A binder for this site has to cover a patch of leucines and aromatic rings while also accommodating the charged and polar side chains beside it. Burying the oily surface is favorable, but burying a polar group without a partner carries a cost. The target is a metal-dependent transcriptional regulator from Methanomicrobiales.

Target sequence: MQSGEEEVSPRKAEYLKYILESEGCVKTTDIAHNFGISPSTGTKAIREMAEAGLLFHTPYAGAILTEKGEHIAQFIQRRHRILALLLSHYGFTPGEACAEVKRFEHHVSRDAVNRICASLGHPMMSVCGRIKHEEGCCIESTE

The starting design is an 83-residue minibinder: MKKEDAVELVSVLMKDFKKLPPGEMPSVKKTMEKLDEVKGKKLTDKDFKEIMNLQFELVKEAPPEYQSFAALMAMILVDADKQ

Computed backbone of the complex, before any changes:
Amino acid sequence: MQSGEEEVSPRKAEYLKYILESEGCVKTTDIAHNFGISPSTGTKAIREMAEAGLLFHTPYAGAILTEKGEHIAQFIQRRHRILALLLSHYGFTPGEACAEVKRFEHHVSRDAVNRICASLGHPMMSVCGRIKHEEGCCIESTE
Amino acid sequence: MKKEDAVELVSVLMKDFKKLPPGEMPSVKKTMEKLDEVKGKKLTDKDFKEIMNLQFELVKEAPPEYQSFAALMAMILVDADKQ
């Protein structure tokens, strides 16, 4: 089969987070409008994510997060909120912290996020919203 | 955060940071070598301050788009040093 691959991880991460925050389901045109891209670019991104098992794409209902897609989107949101909370401890206001972490958060590994989470005491609230922890990632810290 | 925990966290973050373009920066290479040297040993104050100084150099060398990431690692160490 074909072996074409793209490294669109940061953009796809933003799309997944947006879909999660839209109750797990969006129309294809909502992606294009929210991110200021062409409808064809939005549809291509959705198809690529569907091929990766992150979305279920229907021509009429739009894009729906799979269970796998939801878990990844929840991590992306959790990573953002944990990093923003860490920055707030260093004197950043909530708005500053959220804006600043967007510059680099996609480079931060799950291992790093989990270590930061543990060092902060497994917080349930960040300066930019609730922190929804993943099953298993915080349990190992309480042992 | 204890100094040992801060160095360990920075070590994990440096593994993420070293993957960033534009290729090898001298401060990244020196920092990774130093972190490797102290791994598994009792952390001395001399080694901790050396790692901290290497991170300050990294902040100066980092391209603008990565300066926040570099600064975060430096702040983790500075905060641990105040303890």
């Amino acid at each position: 089969m074909q072996s074409g691959e793209e490294e669109v991880s940061p953009r796809k991460a933003e799309y997944l987070k947006y879909i999660l925050e839209s109750e797990g389901c969006v129309k294809t045109t909502d992606i294009a409008h929210n991110f200021g891209i062409s409808p064809s670019t939005g549809t291509k991104a959705i198809r690529e994510m569907a091929e990766a098992g992150l979305l279920f794409h229907t021509p009429y209902a739009g894009a729906i997060l799979t269970e796998k897609g939801e878990h990844i989107a929840q991590f992306i949101q959790r990573r953002h909120r944990i990093l923003a909370l860490l920055l707030s401890h260093y004197g950043f206001t909530p708005g500053e912290a959220c804006a600043e972490v967007k510059r680099f958060e996609h480079h931060v590994s799950r291992d790093a996020v989990n270590r930061i989470c543990a060092s902060l005491g497994h917080p349930m609230m960040s300066v930019c919203g609730r922190i929804k922890h993943e099953e298993g990632c915080c349990i190992e810290s309480t042992e | 955060m204890k100094k040992e925990d801060a160095v360990e966290l920075v070590s994990v973050l440096m593994k993420d940071f070293k993957k960033l373009p534009p290729g090898e920066m001298p401060s990244v290479k020196k920092t990774m070598e130093k972190l490797d040297e102290v791994k598994g040993k009792k952390l001395t104050d001399k080694d901790f301050k050396e790692i901290m100084n290497l991170q300050f150099e990294l902040v100066k060398e980092a391209p603008p788009e990565y300066q926040s990431f570099a600064a975060l690692m430096a702040m983790i160490l500075v905060d641990a040093d105040k303890q």

All structures and binding outcomes here are computed predictions, with no experimental measurements behind them.

The binder meets the target with two helices. On helix 1, Glu8 forms a salt bridge with target Arg115, Asp16 hydrogen-bonds to target Ser109, and Leu9, Val12, Leu13 and Leu20 supply nonpolar contacts. On helix 4, Ser68 hydrogen-bonds to target Glu100, while Phe69, Leu72, Met75, Ile76 and Asp79 cover the region around target Tyr90 and Phe104. Each step alters the current lead, the best design so far.

In our computational screen, glutamate in place of Met1 with methionine in place of Ser68 is predicted to strengthen binding. Position 68 gives up its hydrogen bond but stays against target Glu100 and Phe104, and now reaches Phe92. Binder Tyr66 also meets target His107. Glu1 makes no lasting contact, so added nonpolar packing is a plausible explanation, though neither change is tested alone. Both carry forward.

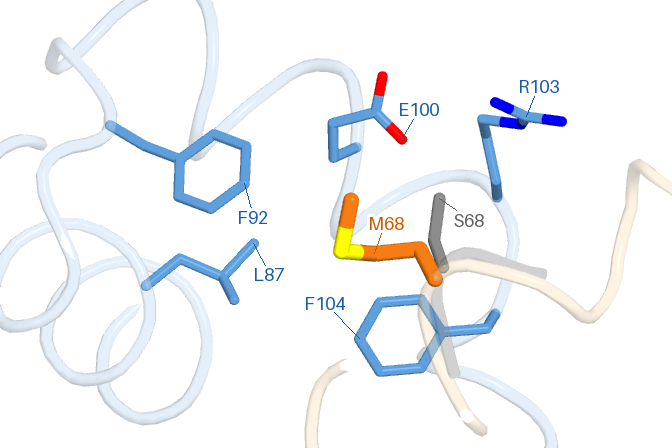
Methionine in place of Ser68 near target Phe92, Glu100 and Phe104, with the old side chain gray, the new one orange and target residues blue. Throughout, dashed lines are the polar contacts of just the one model drawn; the text goes by what most predictions agree on, which may be fewer bonds.

By the model's reckoning, the variant with histidine in place of Phe69 and valine in place of Ile76 binds far more weakly than the current lead. Phe69 lay against target Phe104, His107 and Val108, and Ile76 against target Tyr90. The variant cannot be placed reliably; a more polar ring and a shorter side chain may cover this surface poorly.

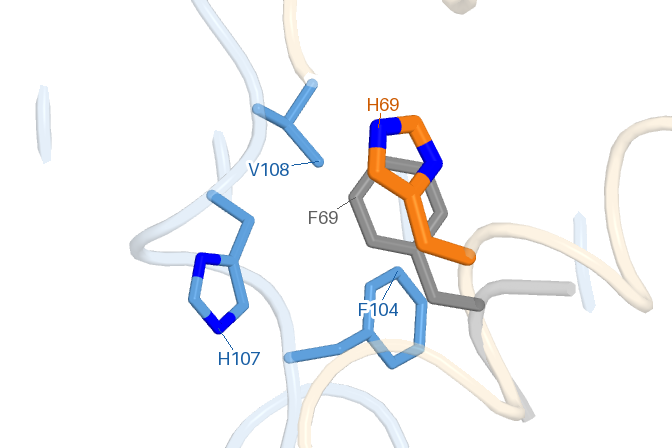
Histidine in place of Phe69, with target Phe104, His107 and Val108.

Given arginine in place of Glu8 and isoleucine in place of Val12, the model expects greatly diminished binding. No dependable complex emerges. Arginine would put a positive charge beside target Arg115, formerly a salt-bridge partner, and isoleucine may crowd target Asp111 and Ala112.

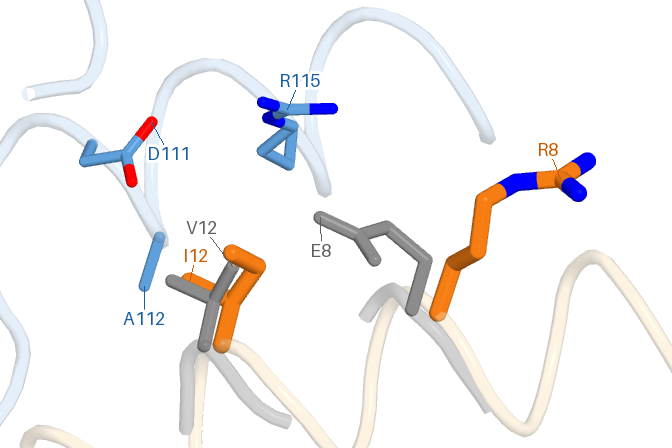
Arginine in place of Glu8 and isoleucine in place of Val12, with target Asp111, Ala112 and Arg115.

Methionine in place of Leu9 with serine in place of Asp79 is likely detrimental to predicted binding. Met9 keeps leucine's contacts with target Arg115 and Ile116, but the short Ser79 only grazes target Tyr90. That thinner coverage, or the cost of immobilizing a flexible methionine, could explain the decline.

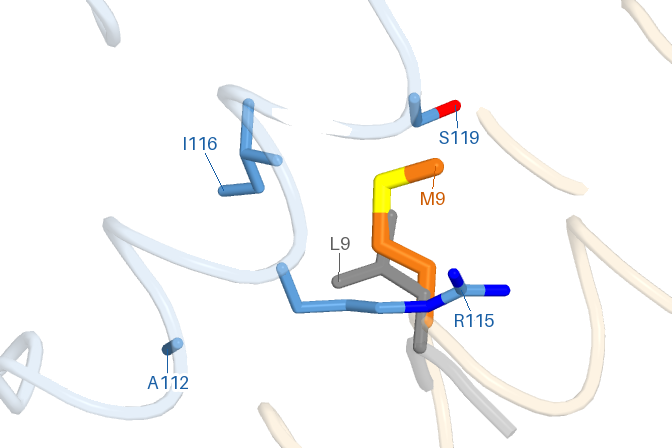
Methionine in place of Leu9, with target Arg115 and Ile116.

Glutamate in place of Asp16 with isoleucine in place of Leu20 is predicted to weaken binding sharply. Asp16 hydrogen-bonded to both the side chain and backbone of target Ser109, while Leu20 touched target His107. The new arrangement is uncertain, but hydrogen bonds depend on geometry, and one extra methylene could spoil them despite conserving the charge.

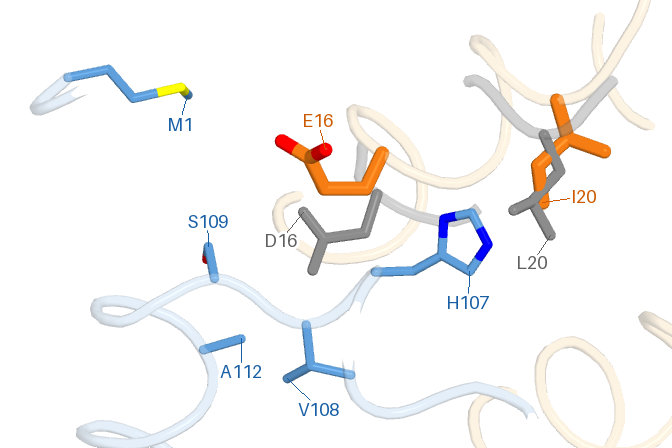
Glutamate in place of Asp16 and isoleucine in place of Leu20, with target His107, Val108 and Ser109.

The model rates the variant with tyrosine in place of Leu9 and leucine in place of Met75 a much weaker binder. It finds no convincing fit. Tyrosine may be too bulky beside target Arg115 and Ile116, and leucine may lack methionine's reach toward target Tyr90 and Phe92.

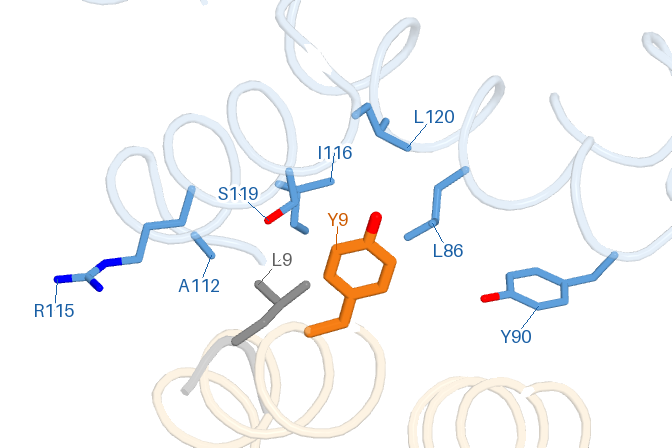
Tyrosine in place of Leu9, with target Arg115, Ile116 and Ser119.

Given isoleucine in place of Leu9 and histidine in place of Asp79, the model expects improved binding. Ile9 still meets target Arg115 and Ile116, His79 still meets target Tyr90, and binder Ile76 gains target Leu86. With the partners so similar, the benefit may lie in shape: isoleucine branches nearer the backbone, and histidine offers tyrosine a ring to rest against. Both changes join the current lead.

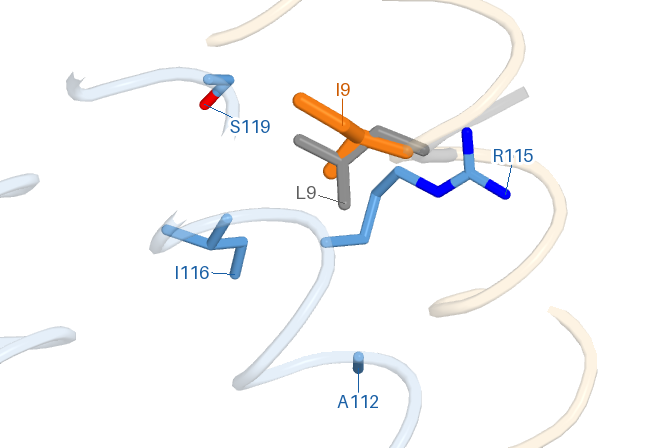
Isoleucine in place of Leu9, with target Arg115 and Ile116.

Leucine in place of Glu8 with phenylalanine in place of Leu72 is likely very detrimental to modelled binding. Leu8 cannot keep the salt bridge to target Arg115, and binder Ile9 loses that residue too. Phe72 touches target Leu87 and Phe104, whereas leucine touched Leu86, Tyr90 and Phe104, and binder Met68 leaves target Phe92. Both helices are disturbed, so neither change can be singled out.

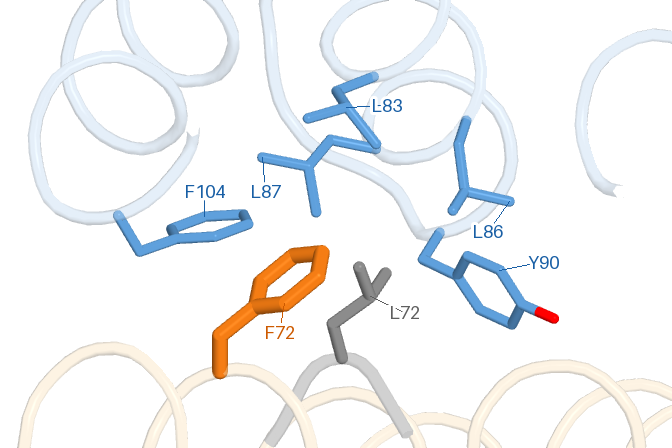
Phenylalanine in place of Leu72, with target Leu86, Leu87, Tyr90 and Phe104.

In our screen, arginine in place of Val12 with valine in place of Met75 is predicted to weaken binding greatly. The model cannot settle the binder on the target. Arginine probably fits badly where a compact valine met target Asp111 and Ala112, and Val75 may fall short of target Tyr90 and Phe92.

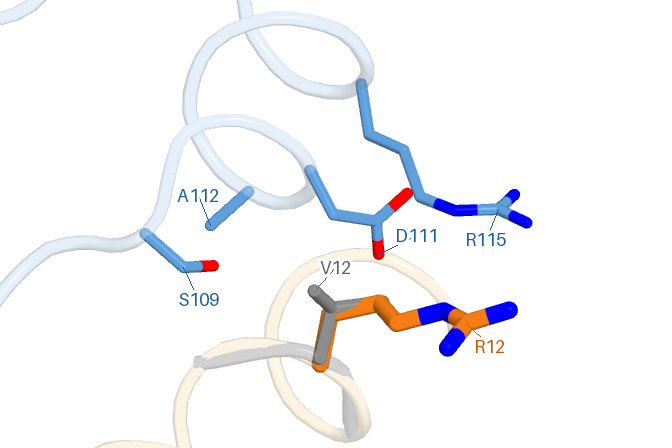
Arginine in place of Val12, with target Asp111, Ala112 and Arg115.

By the model's reckoning, tyrosine in place of Ile9 with histidine in place of Tyr66 makes a far weaker binder. Tyr9 trades target Arg115 and Ile116 for Ser119, and His66, in a loop, scarcely reaches target His107. Binder Glu8, Val12 and Leu13 all lose contacts, suggesting that the large ring displaces helix 1.

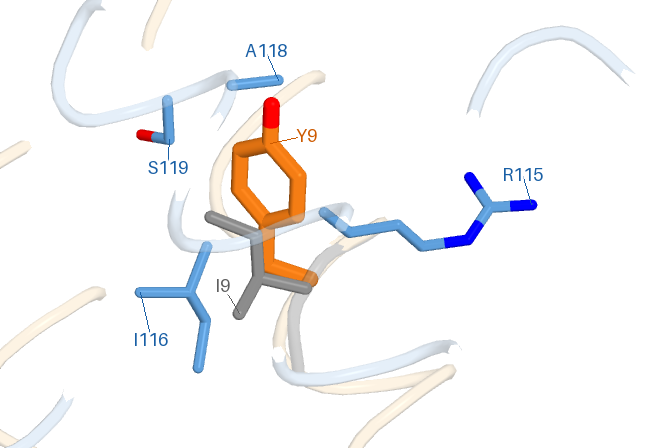
Tyrosine in place of Ile9, with target Arg115, Ile116 and Ser119.

With methionine in place of Leu13 and tyrosine in place of Asp16, the model expects much poorer binding. No trustworthy structure results. Tyrosine removes the carboxylate that engaged target Ser109, and methionine may sit less snugly than leucine on target Ala112.

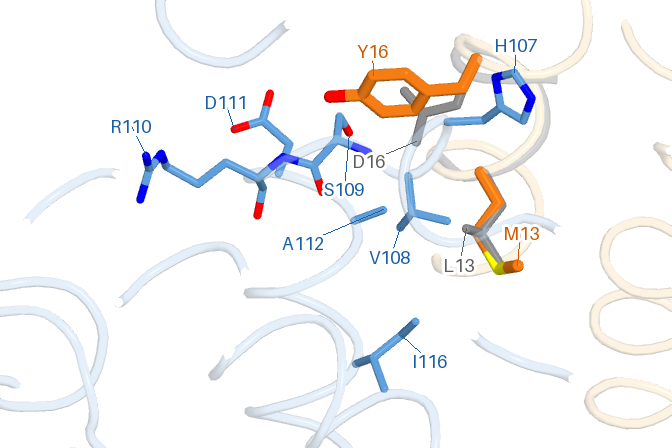
Methionine in place of Leu13 and tyrosine in place of Asp16, overlaid on the earlier design's pose near target Ser109 and Ala112.

Glutamine in place of Ile9 with asparagine in place of Leu20 is likely to harm predicted binding severely. The new contacts are unresolved. Both changes put polar amides where hydrocarbon met target Arg115, Ile116 and His107, and stripping water from those amides may cost more than it returns.

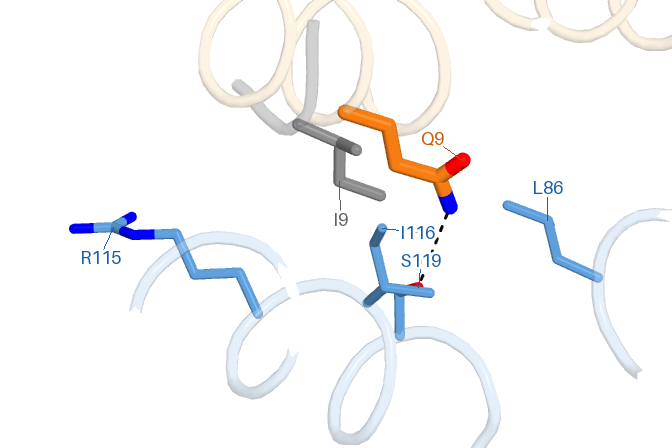
Glutamine in place of Ile9, with target Arg115 and Ile116.

Histidine in place of Leu20 with leucine in place of Phe69 is predicted to leave binding about unchanged. His20 loses steady contact with target His107, and Leu69 only brushes phenylalanine's former partners. Binder Glu8 and Met68 also shed some packing, but Asp5 gains a hydrogen bond to target Ser119, which binder Ile9 now touches too. These gains may offset the losses. The current lead stays.

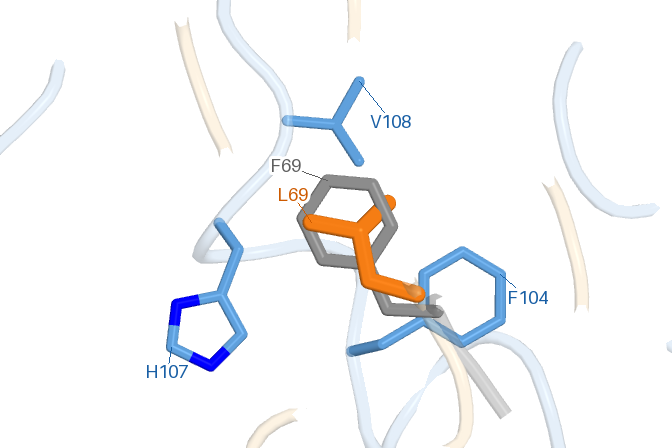
Leucine in place of Phe69, with target Phe104, His107 and Val108.

The model judges the variant with tyrosine in place of Asp16 and tryptophan in place of Phe69 a far weaker binder. Its position on the target is uncertain. Target Ser109 again loses its aspartate partner, and tryptophan may overfill the space by target Phe104, His107 and Val108.

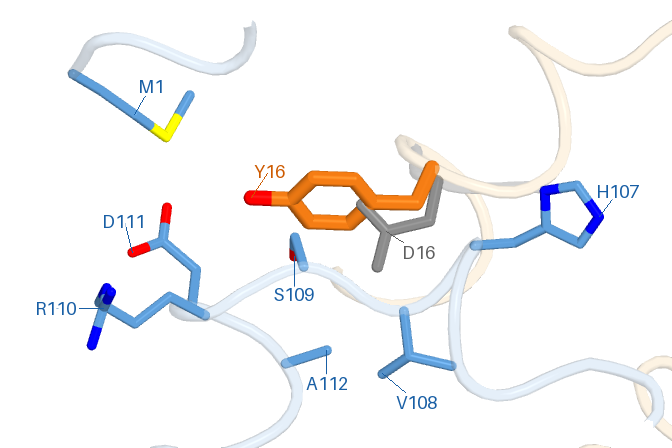
Tyrosine in place of Asp16, overlaid on the earlier design's pose near target Val108 and Ser109.

Given serine in place of Met68 and phenylalanine in place of Leu72, the model expects improved binding. Phe72 gives up target Tyr90 but nestles among Leu83, Leu86, Leu87, Phe104 and Ile116. Ser68 leaves target Phe92 and Glu100 and hydrogen-bonds to the backbone of Arg103. The same phenylalanine fared badly alongside Leu8 and Met68, so it may need a smaller neighbor, or the lost salt bridge may have masked its value in that step. Both changes enter the current lead.

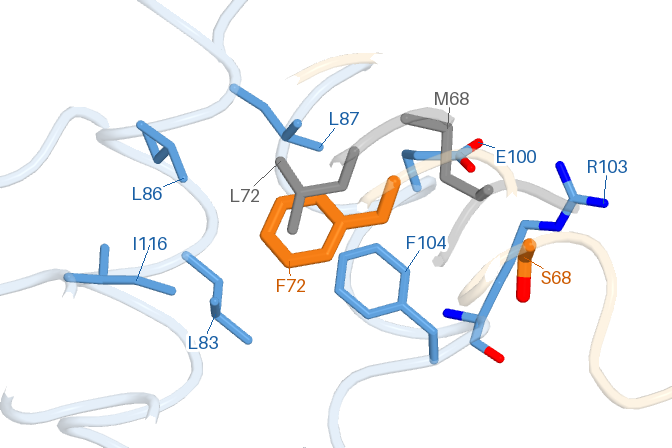
Serine in place of Met68 and phenylalanine in place of Leu72, with target Leu83, Leu86, Leu87, Arg103, Phe104 and Ile116.

Leucine in place of Ile9 with methionine in place of Phe72 is likely very detrimental to computed binding. Met72 misses target Leu83 and Ile116, Leu9 loses target Arg115, and binder Asp5 loses its salt bridge to target Arg115 and its hydrogen bond to Ser119. Binder Ser68 regains its bond to target Glu100, apparently too little to compensate.

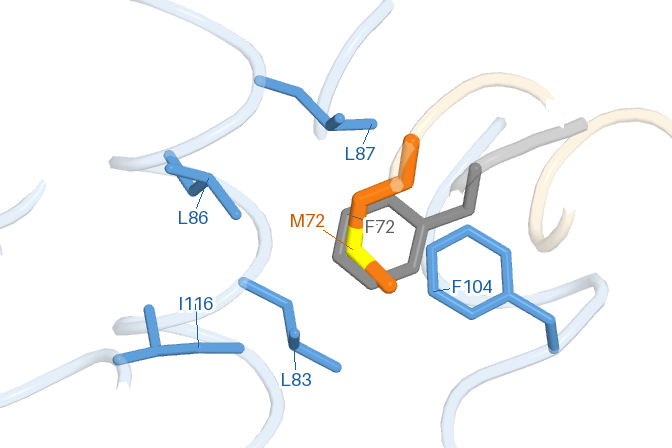
Methionine in place of Phe72, with target Leu83, Leu86, Leu87, Phe104 and Ile116.

In our screen, phenylalanine in place of Leu13 with glutamine in place of Phe72 is predicted to weaken binding drastically. There is no reliable complex to inspect. Phe13 may crowd target Val108 and Ala112, while Gln72 would bring an amide into a hydrophobic pocket.

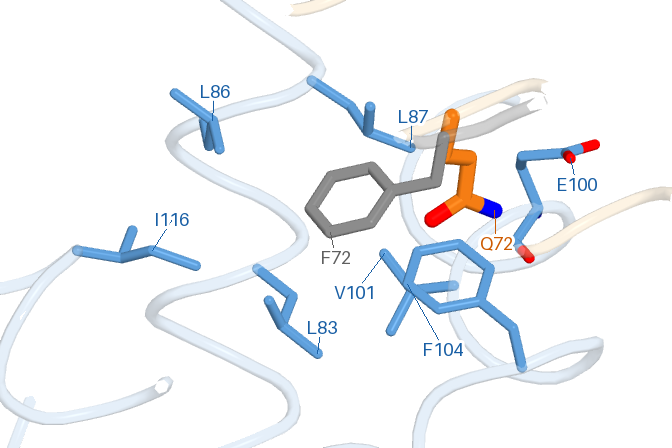
Glutamine in place of Phe72, overlaid on the earlier design's pose near target Leu83, Leu87 and Phe104.

By the model's reckoning, methionine in place of both Asp5 and Phe72 gives a weaker binder. Met5 exchanges polar bonds to target Arg115 and Ser119 for contact with Leu120, and Met72 retains only target Leu87 and Phe104. Binder Glu8 loses its salt bridge, though new contacts from Ala6, Ile9 and Leu13 suggest that helix 1 shifts and recovers some packing.

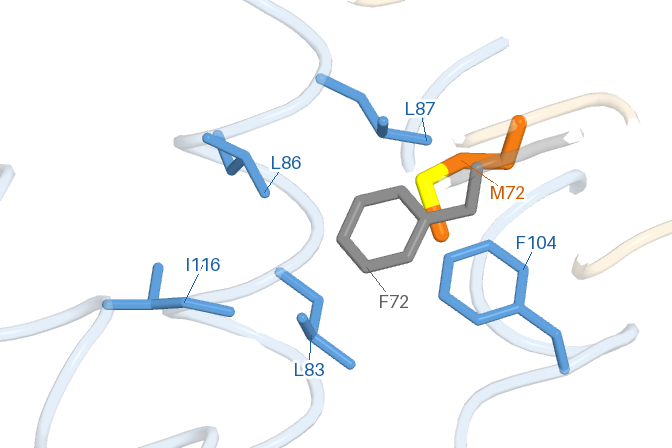
Methionine in place of Phe72, among target Leu83, Leu86, Leu87, Phe104 and Ile116.

The best design overall carries Glu1, Ile9, Phe72 and His79, with the original Ser68 restored, and is predicted to bind far better than the start, with a confidently modelled interface.

Final sequence: EKKEDAVEIVSVLMKDFKKLPPGEMPSVKKTMEKLDEVKGKKLTDKDFKEIMNLQFELVKEAPPEYQSFAAFMAMILVHADKQ

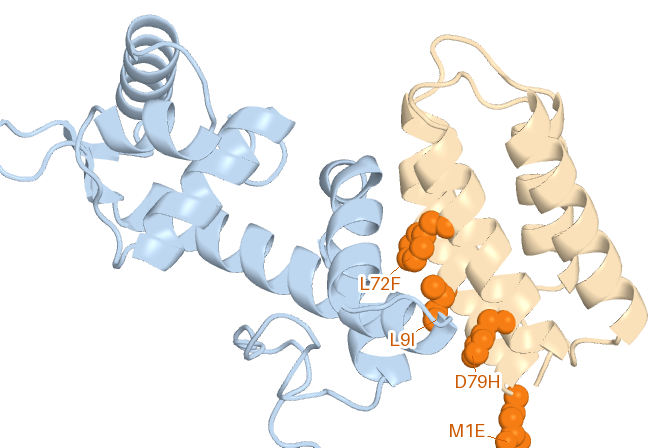
The final complex, with the target pale blue, the binder pale orange and side chains that differ from the start as orange spheres.

Because the changes came in pairs, preferences at single positions remain inferences. On binder helix 4, the predictions favor phenylalanine at 72, filling the pocket of target Leu83, Leu86, Leu87, Phe104 and Ile116, together with a small serine at 68. Binder Met75, Ile76 and His79 cover target Tyr90. Binder Phe69 and Leu20 allow some latitude, since leucine and histidine there are tolerated together.

On helix 1, they favor aliphatic side chains at Ile9, Val12 and Leu13, acids at 5 and 8 facing target Arg115, and aspartate at 16 for target Ser109. They argue against bulky rings at 9, 13 or 16, larger residues at 12, methionine or glutamine at 72, and giving up the carboxylates that border the hydrophobic center.